# Side-chain replacements in a minibinder against phosphoglycolate phosphatase

The target is a phosphoglycolate phosphatase from Verrucomicrobiota.

Target sequence: MPSLQAFIFDLDGTLIDSLADLAAAVNRMLVEHSYPERELAVFPEYIGDGVRQLVWRALPEYARTDEIIDNCLRDYQKHYADNWRDKTVVYDGMLETLSALRARGMKLGCISNKPHRFTTLCCEHFFPLGTFDFVFGQREHVERKPDPAGAIEAAALLNIDISACAYVGDSGIDMSFAKNSGMYGIGVSWGFRSVEELKEHGAKVIVDKPAELLEV

The binder is a 64-residue miniprotein.

Starting sequence: KIKLTPRQEKLYDKLFKLYIKRGGKEMDEDFLEEKFDIDNLSDDEIKFLYFAMDKLNNGDFDFV

The target site comprises helical residues, including R74, Q77, K78, A81, R117, F118 and L121, and loop residues such as W84 and E140. It combines a hydrophobic patch with several charges. All structures are predicted, and binding outcomes are computed from the modelled interfaces rather than measured.

Each step modifies the parent, the best design so far. Residues belong to the binder unless labelled as the target's.

## Step 1

The combination of K1→R, F16→Y, I20→Y and A52→L is a large predicted loss for binding. The variant has no reliable pose. In the parent, F16 and I20 of helix 1 share target F118, and I20 also reaches target A81, W84 and L121. Tyrosines may be too bulky or polar here, although the other replacements could contribute.

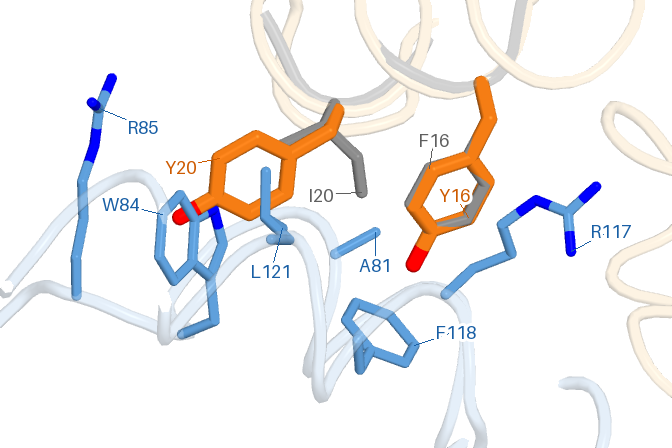
I20→Y and F16→Y are overlaid on the parent's pose near target W84, R117, F118 and L121, with old side chains gray, new ones orange and target residues blue. Throughout, dashed lines are the polar contacts of just the one model drawn; the discussion ignores those that don't recur across predictions.

## Step 2

Together, K1→R, F16→Y, K17→Y and G24→P severely compromise predicted affinity, again leaving no dependable pose. K17→Y removes the charge that pairs with target E124, and proline constrains a flexible loop. K1→R and F16→Y recur from step 1, but neither is tested alone.

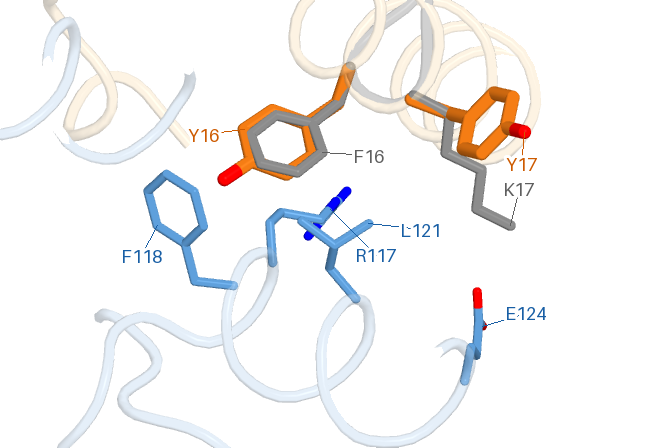
F16→Y and K17→Y are overlaid on the parent's pose beside target R117, F118, L121 and E124.

## Step 3

According to the prediction, Y12→F and D13→E leave the binder about as good at holding the target. In helix 1, F12 lies against target R117 as Y12 does, suggesting that the hydroxyl is dispensable. The longer E13 gives up the salt bridge to target R117 and approaches the like-charged target E124, with little net effect. The parent is retained.

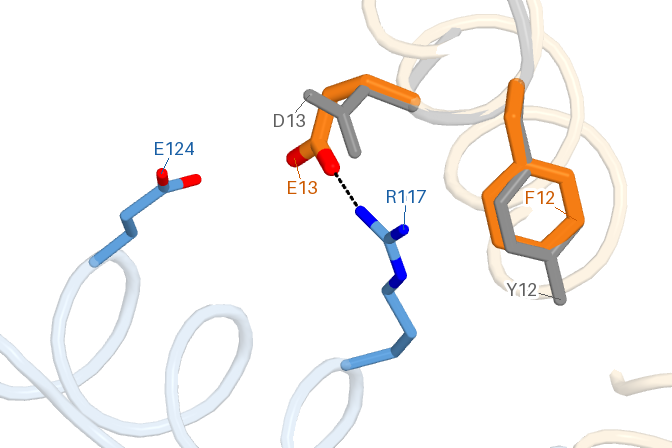
D13→E and Y12→F are shown with target R117 and E124.

## Step 4

With Y12→K, I20→K, G24→A and V64→I, predicted affinity falls far below the parent's, and placement is uncertain. One lysine replaces the ring beside the positively charged target R117, and the other replaces a side chain in the hydrophobic patch. Repulsion and charge burial are plausible causes.

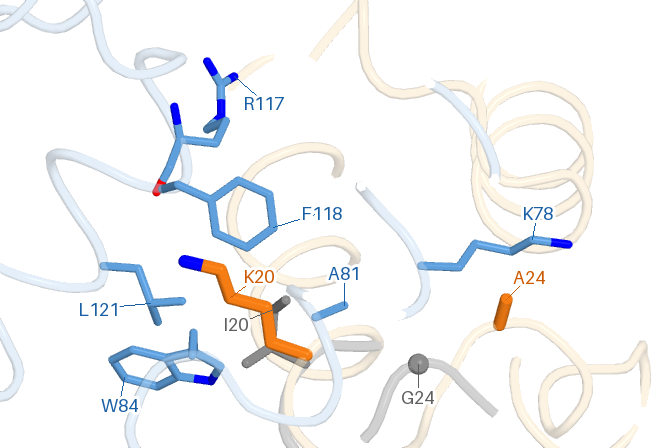
I20→K and G24→A are overlaid on the parent's pose near target K78, A81, W84, F118 and L121.

## Step 5

Pairing I20→V with N58→D is a predicted gain for binding. The smaller V20 keeps contact with target W84 and L121 while releasing target A81 and F118. In helix 3, N58 only grazes target R74 and K78, whereas D58 forms a salt bridge with the arginine. Either replacement could account for the gain, and both enter the new parent.

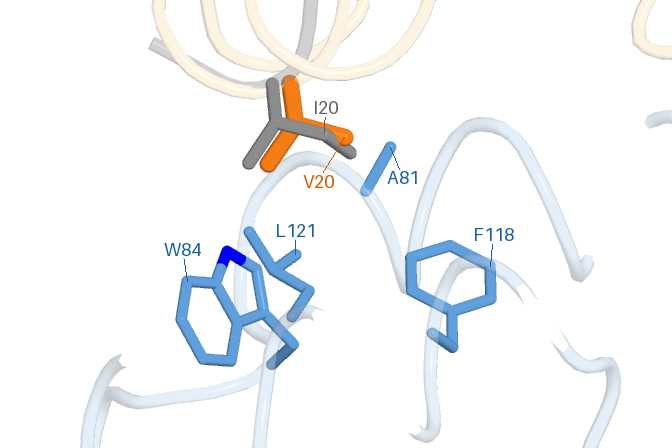
I20→V is shown with target A81, W84, F118 and L121.

## Step 6

The M27→I and D58→V replacements sharply reduce predicted affinity, and no reliable pose emerges. Valine cannot form the salt bridge to target R74. M27 has no consistent target contact, but a β-branched residue could alter its loop, so the cause is unresolved.

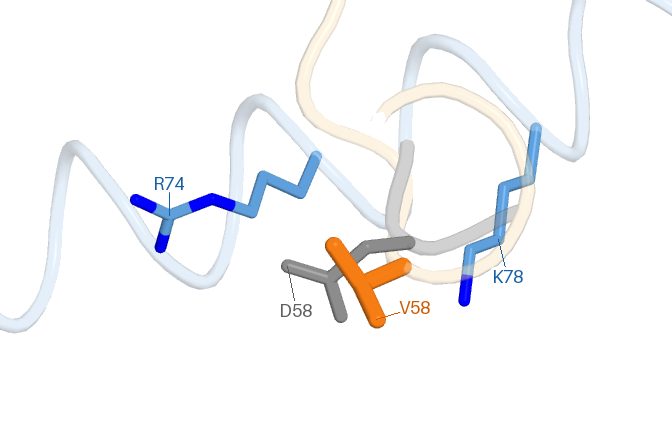
D58→V is overlaid on the parent's pose beside target R74 and K78.

## Step 7

In the prediction, F16→M and G23→L make the binder much worse at holding the target. With the pose uncertain, explanations are tentative. Methionine lacks the flat ring that rests on target R117 and F118, while leucine may crowd the loop where G23 skims target K78, A81 and D82.

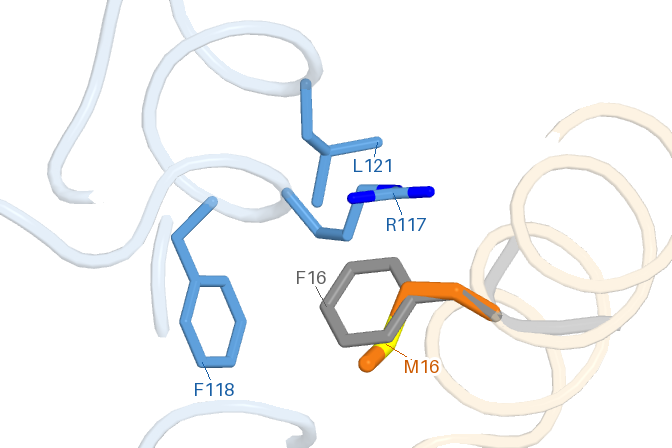
F16→M is overlaid on the parent's pose beside target R117, F118 and L121.

## Step 8

The predicted affinity conferred by K17→G and G59→A trails the parent's by a wide margin, with no well-defined pose. Glycine removes the salt bridge to target E124 and may destabilize helix 1. Alanine adds a methyl group where the loop at G59 passes close to target R74, Q77 and K78.

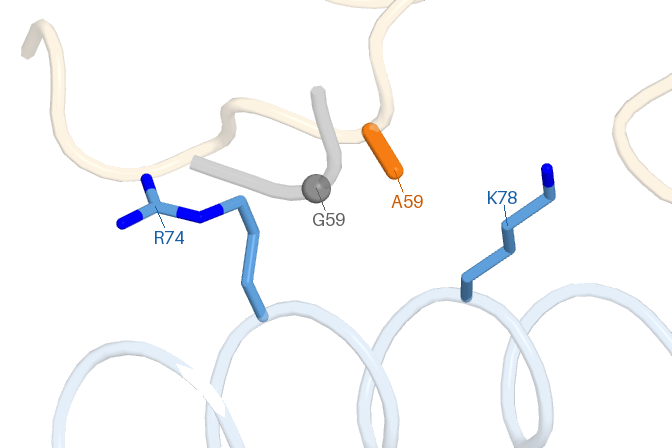
G59→A is shown with target R74 and K78.

## Step 9

Combining E9→D with N57→D is a large predicted loss for binding. D9 in helix 1 still pairs with target R117, and D57 in helix 3 retains the backbone hydrogen bond to target K78. The neighbouring D58 loses its salt bridge to target R74, but the contacts do not clearly explain so large a decline.

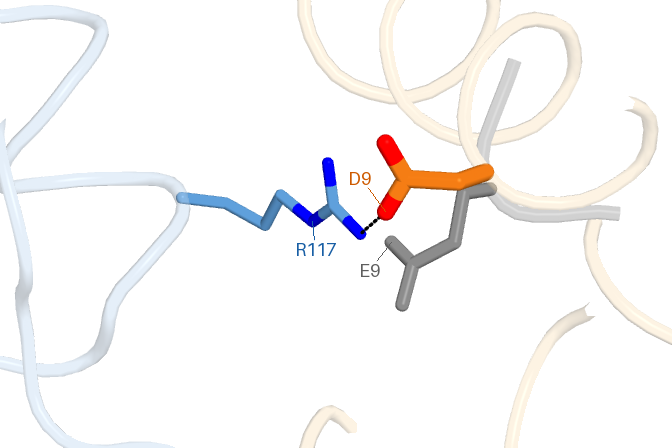
E9→D is shown with target R117.

## Step 10

The K17→H, G24→Y and D58→W replacements greatly weaken predicted affinity and yield no trustworthy pose. They remove the charges paired with target E124 and R74. They also put large rings at positions 24 and 58, where the glycine in particular may leave little room.

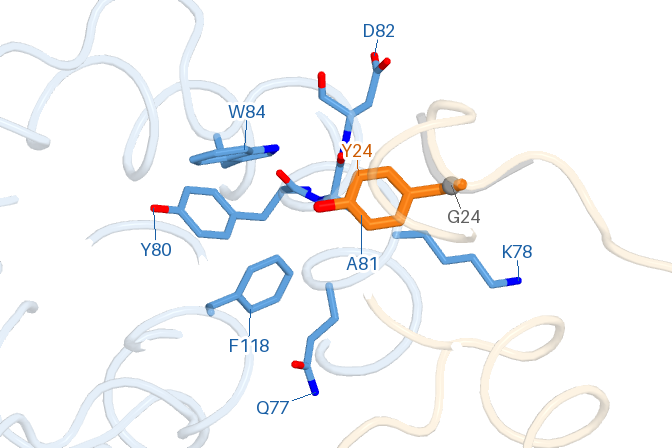
G24→Y is overlaid on the parent's pose near target K78, Y80, A81, D82 and W84.

## Step 11

According to the prediction, K1→Q, K17→Y, K21→A and F61→L make the binder better at holding the target. Q1 still lies against target E140 without a salt bridge, Y17 loses the pairing with target E124, and position 21 stays out of steady contact. Loop residue L61 keeps the phenylalanine's contacts with target Q77 and F118, while F16 now also reaches target L121.

Improved hydrophobic packing may outweigh the lost charge pairs, though no replacement is isolated. All four are carried forward, so K17→Y alone is unlikely to explain step 2.

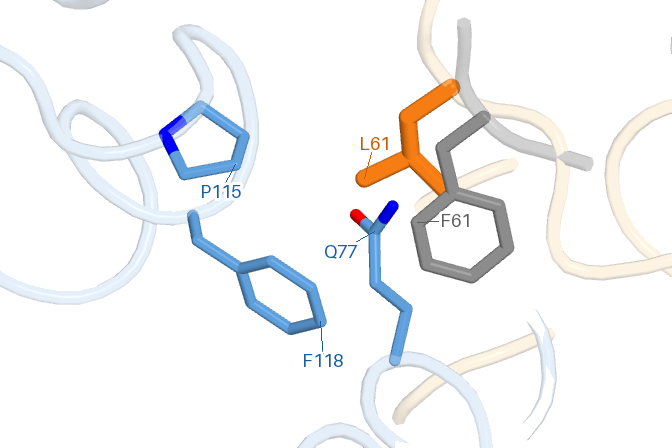
F61→L is shown with target Q77, P115 and F118.

## Step 12

With G24→P and D58→N, predicted affinity is far below the parent's. G24 lightly touches target K78 and A81, whereas P24 presses against target D82. N58 exchanges the salt bridge to target R74 for marginal contact. Every variant replacing G24 fares poorly, suggesting that this loop needs glycine's small size or flexibility.

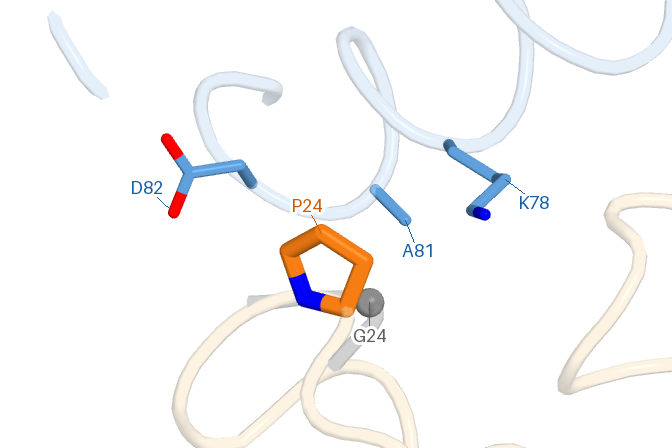
G24→P is shown with target K78, A81 and D82.

## Step 13

The set E9→R, F16→R and L61→I is a large predicted loss for binding, without a credible pose. Both arginines replace partners of target R117 and probably repel it. R16 also brings charge to target F118 and L121, while I61 changes the branching of another side chain that meets target F118.

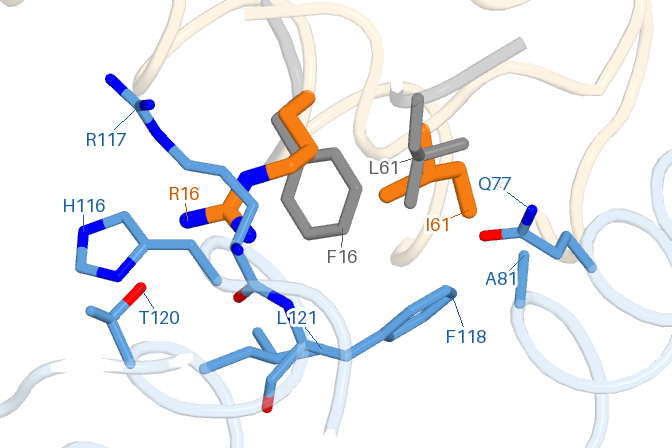
F16→R and L61→I are overlaid on the parent's pose near target Q77, R117, F118 and L121.

## Step 14

Together, D13→S, F16→W, Y19→S and L61→F strongly compromise predicted affinity, and the pose is unresolved. The serines remove a charge paired with target R117 and a ring resting on target A81. Tryptophan may overfill the space at position 16. F61 is a less likely cause, since earlier parents accommodate it.

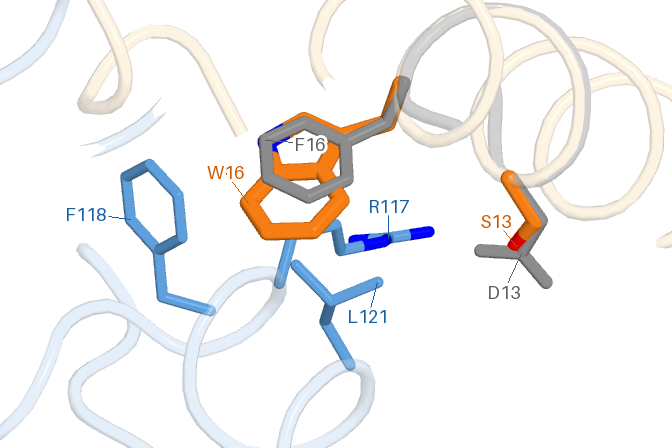
F16→W and D13→S are overlaid on the parent's pose beside target R117, F118 and L121.

## Step 15

The prediction indicates that Y19→F, Y50→F and D58→V make the binder better at holding the target. Without the hydroxyl, F19 in helix 1 packs against target K78 as well as A81, plausibly using the lysine's hydrocarbon stem. Position 50 in helix 3 has no steady target contact before or after. V58 only brushes target R74 and K78, so the salt bridge is dispensable here, casting doubt on its role in earlier losses. All three are retained.

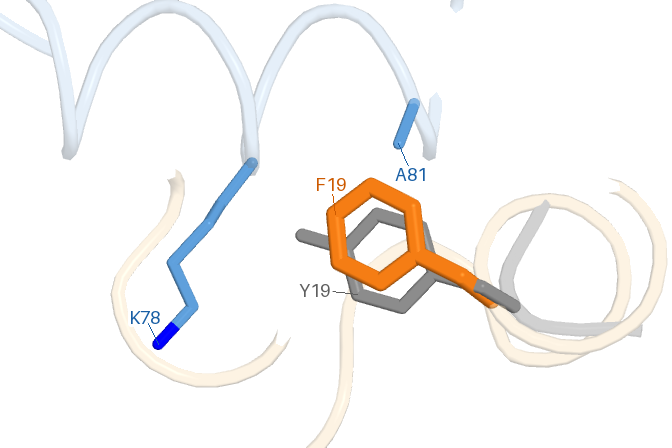
Y19→F is shown with target K78 and A81.

## Best design and target preferences

The step 15 variant is best overall, with a confidently modelled interface and far better predicted binding than the start. It carries K1→Q, K17→Y, Y19→F, I20→V, K21→A, Y50→F, N58→V and F61→L.

Final sequence: QIKLTPRQEKLYDKLFYLFVARGGKEMDEDFLEEKFDIDNLSDDEIKFLFFAMDKLNVGDLDFV

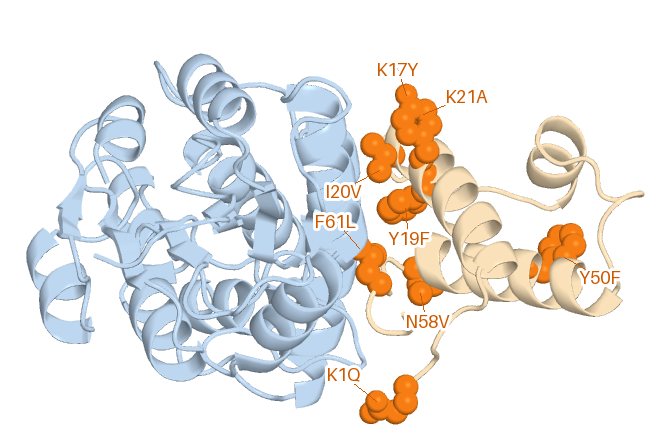
The final complex shows the target in pale blue, the binder in pale orange and side chains that differ from the start as orange spheres.

The predictions favor a closely fitted hydrophobic face: F16 on target R117, F118 and L121, F19 on target K78 and A81, a compact V20 on target W84 and L121, and L61 on target Q77 and F118. Target R117 is served by an aromatic ring at position 12 and the acidic E9 and D13. At the edges, N57 makes a backbone hydrogen bond to target K78, while Q1 packing and the V64 backbone engage target E140. Salt bridges from positions 1, 17 and 58 appear optional.

The predictions disfavor positive charge beside target R117 or in the hydrophobic patch, large side chains at position 20, and replacement of F16 or loop glycines 23, 24 and 59. Because every step combines replacements, these preferences remain inferences.